Q: The target is a metal-sensitive transcriptional regulator from Chloroflexota, possibly just one domain of it: MRTSKEDALKRLSYIEGHLRGIRKMVEEDAYCVDILKQTHAIGRALDKFDEVLVRDHIGHCVPEGIRDGRDEQVLGELVQLFEVSRR

The starting minibinder is: SEEEEEEEARKELEAMQGAYSALFRYLKELMRKGSGKELEEIFAHFLILIVKTMIKILKKMKNPTKREKKLLKRLKRALKRLKRIRRRIRAR

Modelled complex:
């Protein structure tokens, strides 16, 4: 769990730093196309962050629930996870 | 209503396809790394459950689309493959 938390926080730090860079670009009147390229990069970084959360859930909560005989509960939780993550 | 039930079933089916893809990739990683029989068996079992549930949903649809009919065929093949994978894991 600690390794997944560290990876998640590292990815969030990247996103935070990237956002500060975009704020500076706006303040300095950078070309809008250059700014849009950066916002697309943040979108991809958020997708990778979401993957970390999903992978952590799959690696820990899913096997635990199956060992405990909670198959249908685990399935329902996964369905909700993927429903929420769609944009 | 019947329309509301089929619409919910399609949303559920789409989410299950996403879960299936992520879990199948994870199972392949576990098998490649040699992560252990118990863990591999758990994920194979759960993938089988997901595929069976999707098949059940599709068979209940009264007006399945052409894509949904194709999905049903692919899921039946996937189920056979997963059962072979589970047997190979158990045989180790």
């Amino acid at each position: 769990m600690r390794t997944s938390k560290e990876d998640a926080l590292k990815r969030l730090s990247y996103i935070e730093g990237h956002l500060r860079g975009i704020r500076k670009m706006v303040e300095e009147d950078a070309y809008c196309v250059d700014i849009l390229k950066q916002t697309h990069a943040i979108g991809r970084a958020l997708d990778k962050f979401d993957e970390v959360l999903v992978r952590d859930h799959i690696g820990h909560c899913v096997p635990e629930g199956i060992r405990d005989g909670r198959d249908e509960q685990v399935l329902g939780e996964l369905v909700q996870l993927f429903e929420v993550s769609r944009r | 209503s019947e329309e509301e039930e089929e619409e919910e079933a399609r949303k559920e089916l789409e989410a299950m396809q996403g879960a299936y893809s992520a879990l199948f990739r994870y199972l392949k990683e576990l098998m490649r790394k040699g992560s252990g029989k118990e863990l591999e068996e758990i994920f194979a079992h759960f993938l089988i459950l997901i595929v069976k549930t999707m098949i059940k949903i599709l068979k209940k649809m009264k007006n399945p689309t052409k894509r949904e009919k194709k999905l049903l065929k692919r899921l039946k093949r996937a189920l056979k493959r997963l059962k072979r994978i589970r047997r190979r894991i158990r045989a180790r």

Where do they meet?

A: On a mostly helical surface of the target, where hydrophobic Ile58, Val62, Pro63, Ile66, Leu75, Leu78, Val79 and Phe82 lie among charged Glu51, Arg55, Arg67, Asp71 and Glu83. Two binder helices cover it. All structures and effects here come from a prediction model, and real binding may differ.

Q: Binder Glu14 and Glu29 form salt bridges with target Arg86 and Arg55. Should I prioritize E14R with E29R?

A: No, predicted binding falls, and the mutant has no reliable placement. Both swaps turn attraction into likely repulsion. The starting design remains the baseline.

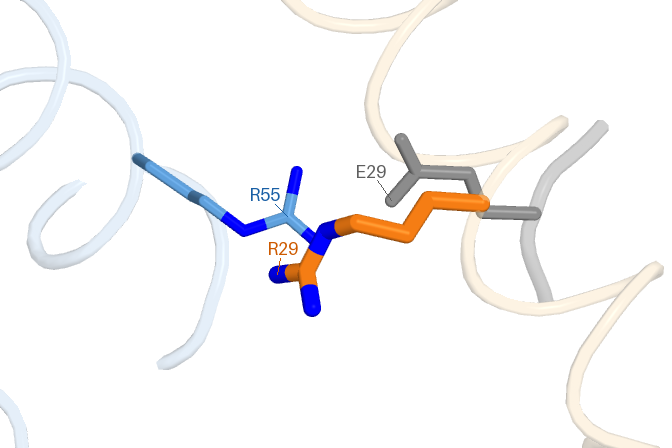
E29R near target Arg55, overlaid on the baseline's pose, with the old side chain gray, the new one orange and target residues blue. Dashes in these pictures mark polar contacts in a single prediction; the text counts only contacts that most of the models share.

Q: Binder Ala19 and Ala22 both touch target Phe82. Does A19L with A22Y enhance binding?

A: Yes, greatly, in the prediction. Leu19 rests on target Leu78 and Phe82, while Tyr22 lies against Glu51, Ile58 and Phe82 and hydrogen-bonds to Glu51. The larger side chains probably fill space the alanines leave empty. Both join the baseline.

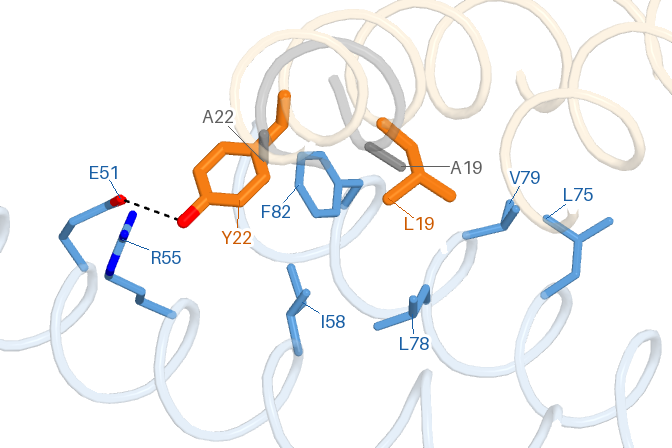
A19L and A22Y with target Glu51, Ile58, Leu78 and Phe82.

Q: Binder Ala15 now touches target Glu83, and binder Ile50 touches Leu75. Does A15I with I50V leave binding unchanged?

A: No, computed binding goes up. Ile15 spans target Val79, Phe82 and Glu83, while Val50 only grazes Leu75. Extra hydrophobic cover at 15 is a plausible cause, though the swaps aren't separated. Both carry forward.

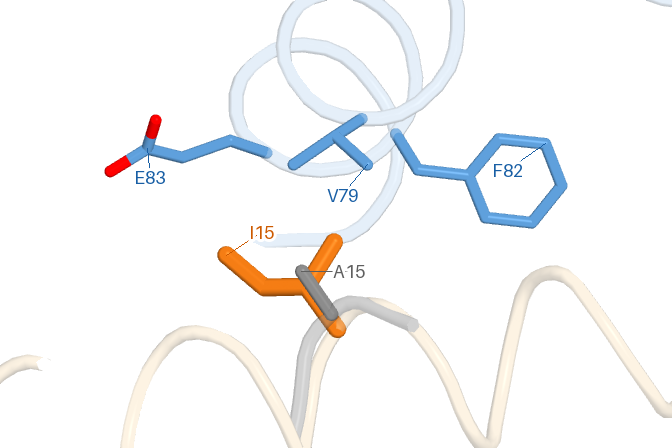
A15I with target Val79, Phe82 and Glu83.

Q: Binder Tyr22 and His45 hydrogen-bond to target Glu51 and Asp71. Tell me what Y22V with H45S does to affinity.

A: It lowers predicted affinity. Val22 reaches only target Phe82, and Ser45 makes no lasting contact. Both seem too short to replace the lost packing and hydrogen bonds, so the baseline stands.

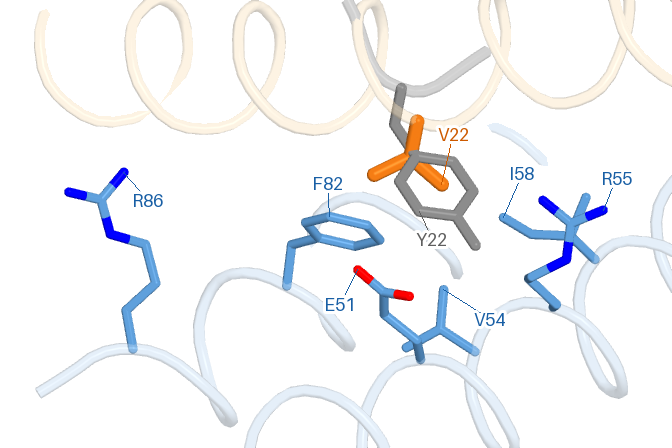
Y22V with target Glu51, Val54, Ile58 and Phe82.

Q: Binder His45 also touches target Ile66, and binder Leu49 touches Asp71 and Leu75. Should I prioritize H45F with L49F?

A: No, expected binding falls sharply, with no dependable binding arrangement. Phenylalanine cannot hydrogen-bond to target Asp71, and two adjacent phenyl rings may crowd that polar spot.

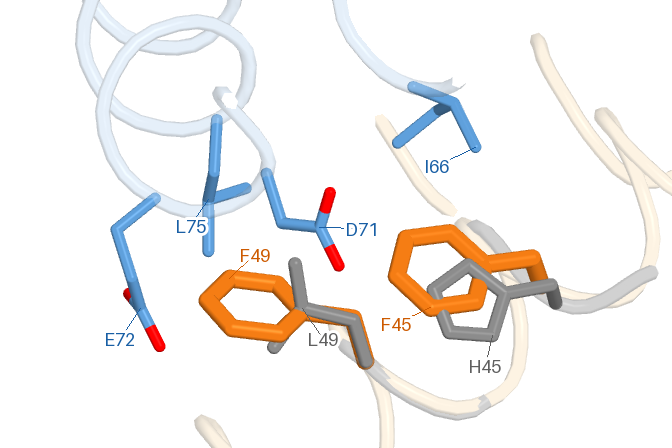
H45F and L49F, overlaid on the baseline's pose, with target Ile66, Asp71 and Leu75.

Q: Binder Phe46 contacts target Val62, Ile66, Val74, Leu75 and Leu78, while binder Ile57 has no steady partner. Does combining F46L, L49F and I57M enhance binding?

A: No, modelled binding is essentially unaltered, and the baseline stays. Leu46 keeps only target Ile66, Phe49 adds Glu72, and Met57 stays off the interface. Phe49 is tolerated here, which casts suspicion on H45F in the previous mutant.

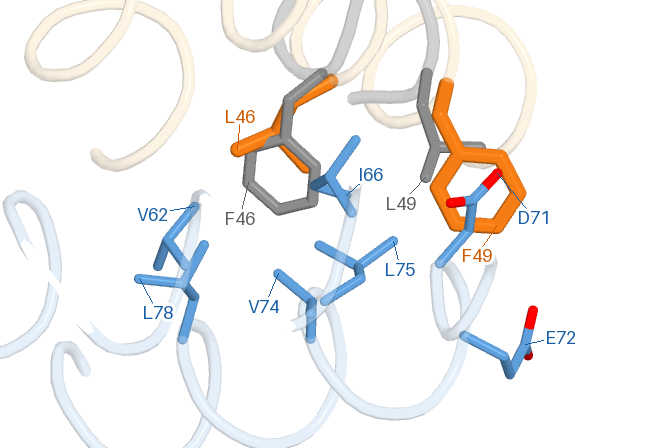
F46L and L49F with target Ile66, Asp71, Glu72 and Leu75.

Q: Do F46L and I57M, with the same starting contacts but without L49F, leave binding unchanged?

A: Yes, about unchanged in the prediction, so neither is kept. Leu46 now touches only target Leu78. The binder's Phe46 ring appears dispensable despite its many contacts, and L49F evidently adds little.

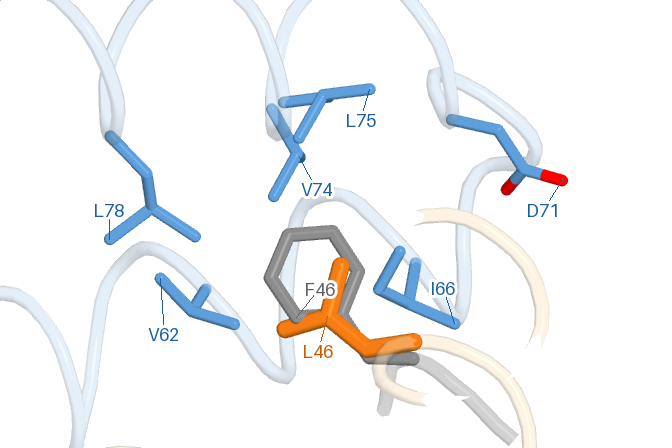
F46L with target Val62, Ile66, Leu75 and Leu78.

Q: Binder Tyr26 lies on target Arg55 and Ile58, while binder Ile42 and Phe43 both cover Val62 and Pro63. Tell me what Y26E, I42W and F43M together do to affinity.

A: They lower predicted affinity steeply, leaving the docking uncertain. Glutamate may suit target Ile58 poorly, and tryptophan may be too bulky, but no single swap can be blamed.

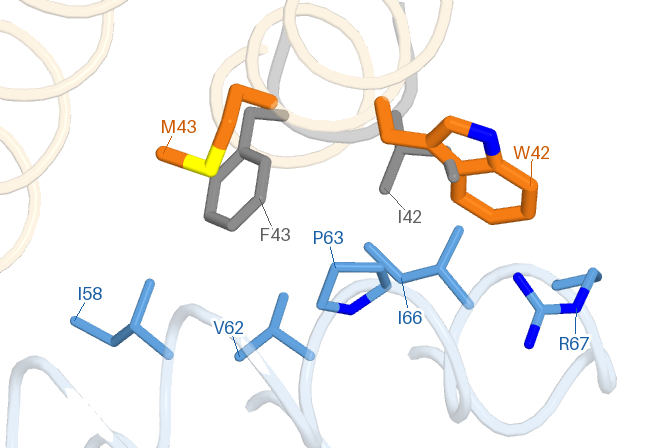
I42W and F43M with target Ile58, Val62, Pro63 and Ile66.

Q: Binder Ile15 covers target Val79, Phe82 and Glu83, and binder Gly18 just brushes Phe82. Should I prioritize I15R with G18T?

A: No, computed binding drops a long way. Arg15 keeps the same neighbors and Thr18 presses on target Phe82, so lost contacts don't explain it. A charge on hydrophobic surface, or crowding at 18, might.

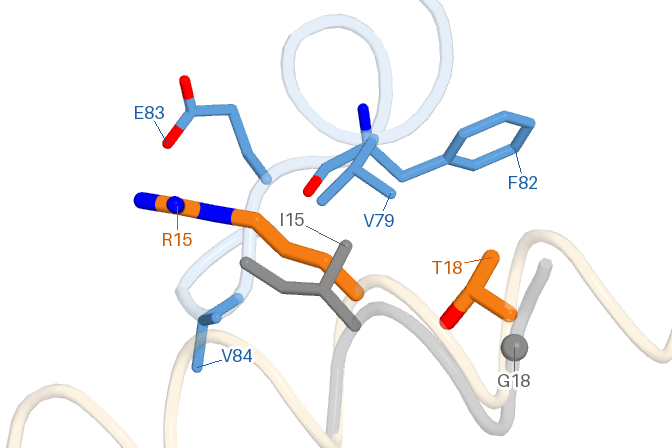
I15R and G18T with target Val79, Phe82 and Glu83.

Q: Binder Ile15, Leu19 and Tyr22 all surround target Phe82. Does combining I15A, L19V and Y22A enhance binding?

A: No, it greatly reduces predicted binding. Ala15 loses target Val79, and Ala22 gives up Glu51 and scarcely reaches Ile58 or Phe82. Val19 keeps its partners and adds Val79, making the alanines the likelier cause.

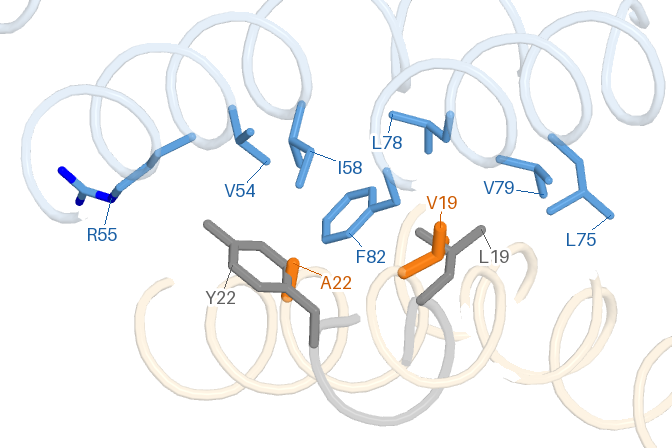
L19V and Y22A with target Ile58, Leu78, Val79 and Phe82.

Q: Binder Glu12 grazes target Val79, binder Leu19 touches Leu78 and Phe82, and binder Phe46 sits among Val62, Ile66 and their hydrophobic neighbors. Do E12Q, L19V and F46V leave binding unchanged?

A: No, expected binding goes up. Gln12 has no steady partner, Val19 keeps both contacts, and Val46 touches only target Ile66. Binder His45 also settles against target Asp71, but it does so in the neutral F46L mutants too, so the contacts don't explain the gain. All three swaps enter the baseline.

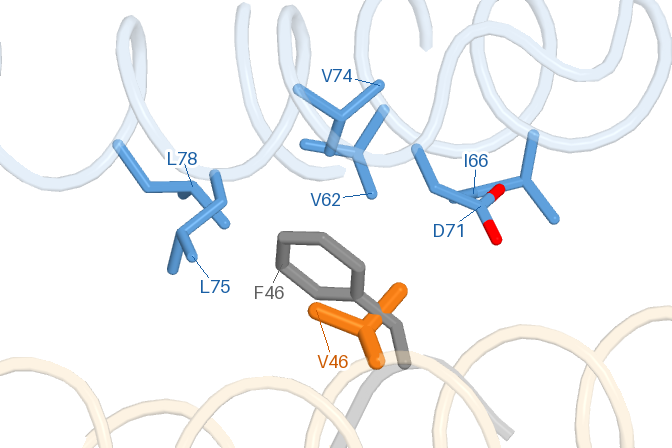
F46V with target Val62, Ile66, Leu75 and Leu78.

Q: Binder Ile15 still touches target Phe82, binder His45 bonds to Asp71, and binder Val50 skims Leu75. Tell me what I15R, H45Y and V50M do to affinity.

A: They lower modelled affinity. Arg15 gains a salt bridge to target Glu83 but leaves Phe82. Tyr45 preserves the hydrogen bond, and Met50 still only skims Leu75, which binder Met16 and Thr53 lose. The new charge pair apparently can't make up for the missing packing.

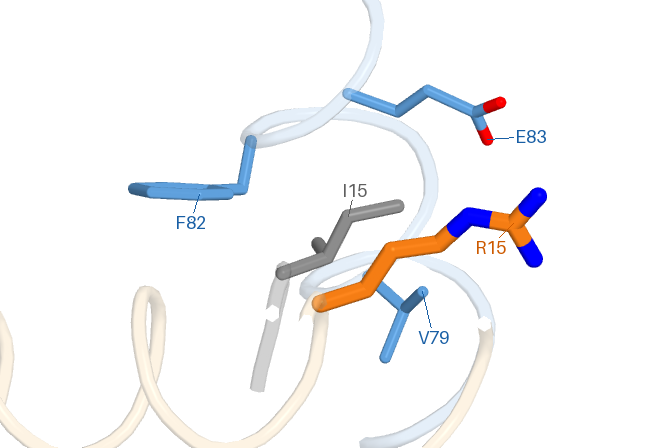
I15R with target Val79, Phe82 and Glu83.

Q: Binder Val46 touches target Ile66, and binder Leu49 touches Asp71 and Leu75. Should I prioritize V46L with L49F?

A: There's no particular reason to, as predicted binding is about the same. Leu46 adds target Val74 and Phe49 adds Glu72, but binder Ile15 slips off Phe82 and His45 off Ile66. Gains and losses may cancel, and the baseline holds.

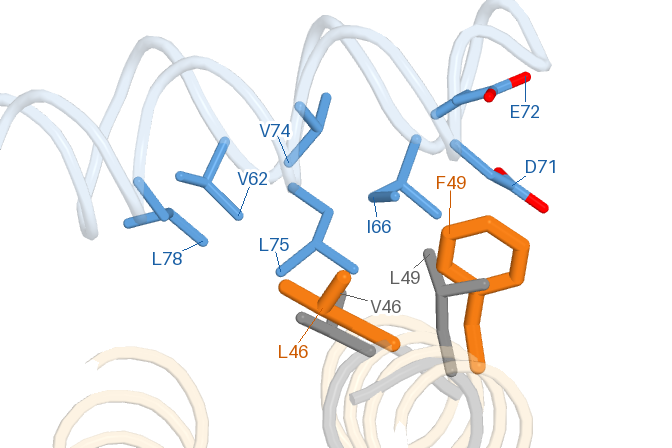
V46L and L49F with target Ile66, Glu72, Val74 and Leu75.

Q: Binder Ile15 meets target Phe82, binder Glu29 pairs with Arg55, and binder Ile42 touches Pro63, Ile66 and Arg67. Does combining I15L, E29Q and I42V enhance binding?

A: No, it reduces computed binding. Leu15 trades target Phe82 for Arg86, Gln29 loses the salt bridge, and Val42 falls short of Arg67. Binder Tyr26 also leaves target Arg55. Any of these losses could contribute.

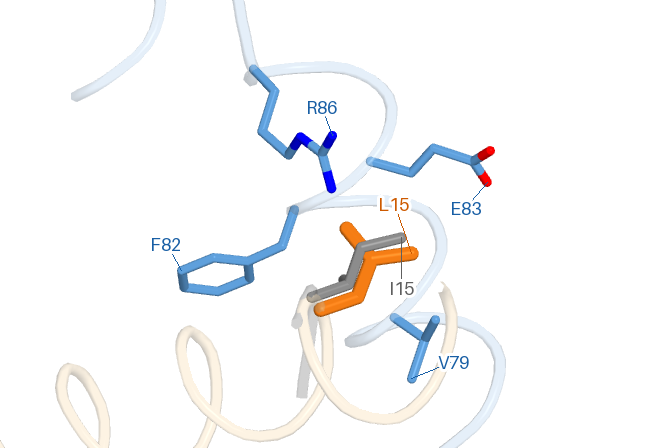
I15L with target Val79, Phe82, Glu83 and Arg86.

Q: Binder Met16 and Leu49 touch target Leu75, and binder Ile42 sits by Pro63. Do M16Y, I42Y and L49F leave binding unchanged?

A: No, predicted binding goes far down, and no trustworthy complex emerges. Phe49 is tolerated elsewhere, so the tyrosines are likelier culprits. As with tryptophan, a ring at 42 may not fit.

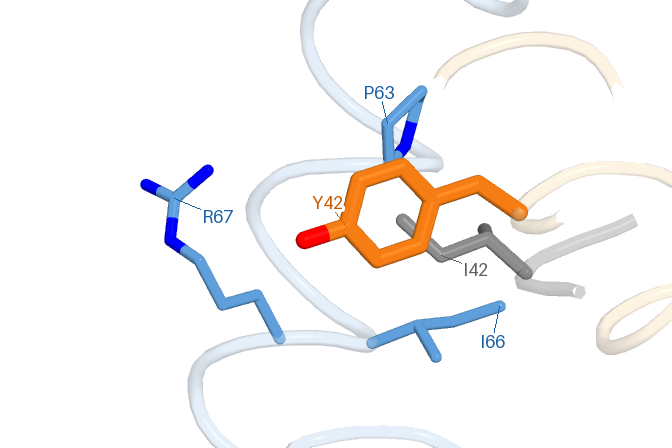
I42Y with target Pro63, Ile66 and Arg67.

Q: Binder Val19 touches target Leu78 and Phe82, while binder Tyr26 and Phe43 share Ile58. Tell me what V19F, Y26L and F43L do to affinity.

A: Expected affinity falls heavily, and the binder's position is unresolved. Phe19 may overfill a space that accepts valine or leucine, while losing both rings may uncover target Ile58.

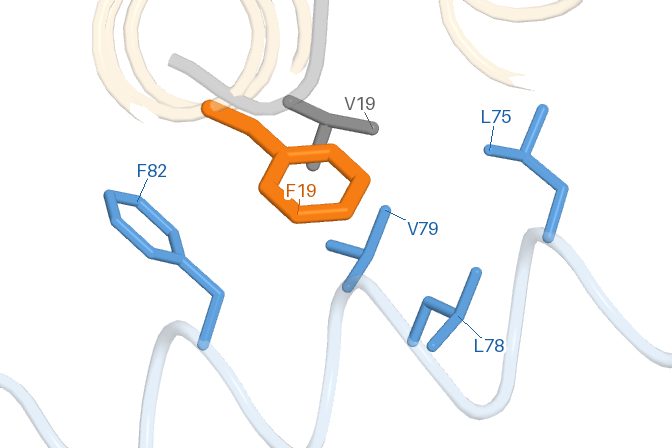
V19F with target Leu75, Leu78, Val79 and Phe82.

Q: Binder Gly18 brushes target Phe82, and binder Tyr22 reaches from there to Glu51. Should I prioritize G18I with Y22I?

A: No, predicted binding drops severely, without a convincing fit. Ile22 cannot supply tyrosine's hydrogen bond, and Ile18 may crowd target Phe82.

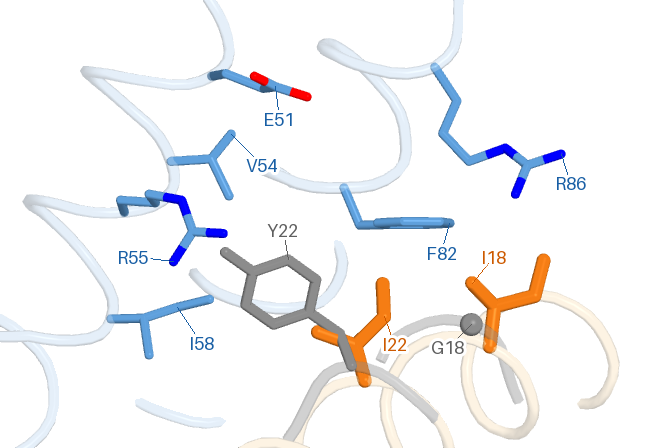
G18I and Y22I with target Glu51, Ile58 and Phe82.

Q: Which design is best overall?

A: The baseline carrying E12Q, A15I, A19V, A22Y, F46V and I50V. It has a confidently modelled interface and is predicted to bind far better than the start.

Its sequence is: SEEEEEEEARKQLEIMQGVYSYLFRYLKELMRKGSGKELEEIFAHVLILVVKTMIKILKKMKNPTKREKKLLKRLKRALKRLKRIRRRIRAR

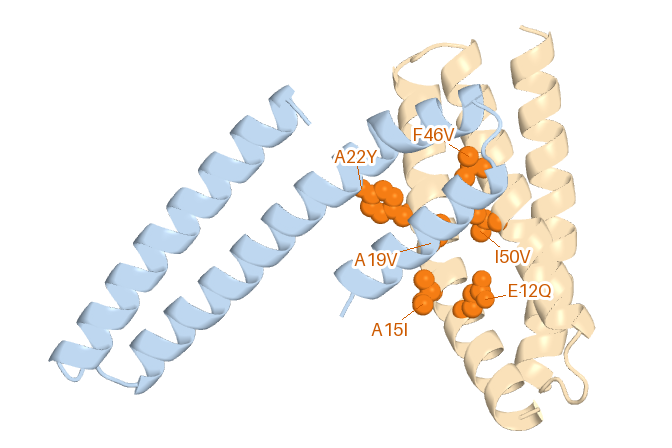
The final complex, with the target pale blue, the binder pale orange and side chains that differ from the start as orange spheres.

Q: What does this target want from a binder?

A: The predictions favor hydrophobic cover around target Phe82: isoleucine at binder position 15, valine or leucine at 19, and tyrosine at 22, which also bonds to target Glu51. They favor keeping binder Tyr26 and Phe43 on target Ile58, binder Ile42 against Pro63 and Ile66, binder Glu29 opposite Arg55, and a hydrogen-bonding ring such as histidine at 45 facing Asp71. Binder positions 46 and 49 accept hydrophobic side chains of varied size.

They disfavor arginine at binder positions 14, 15 and 29, replacing Tyr22, enlarging Gly18, and rings at 16, 19 or 42. Every mutant combines swaps, so each single-position preference is an inference.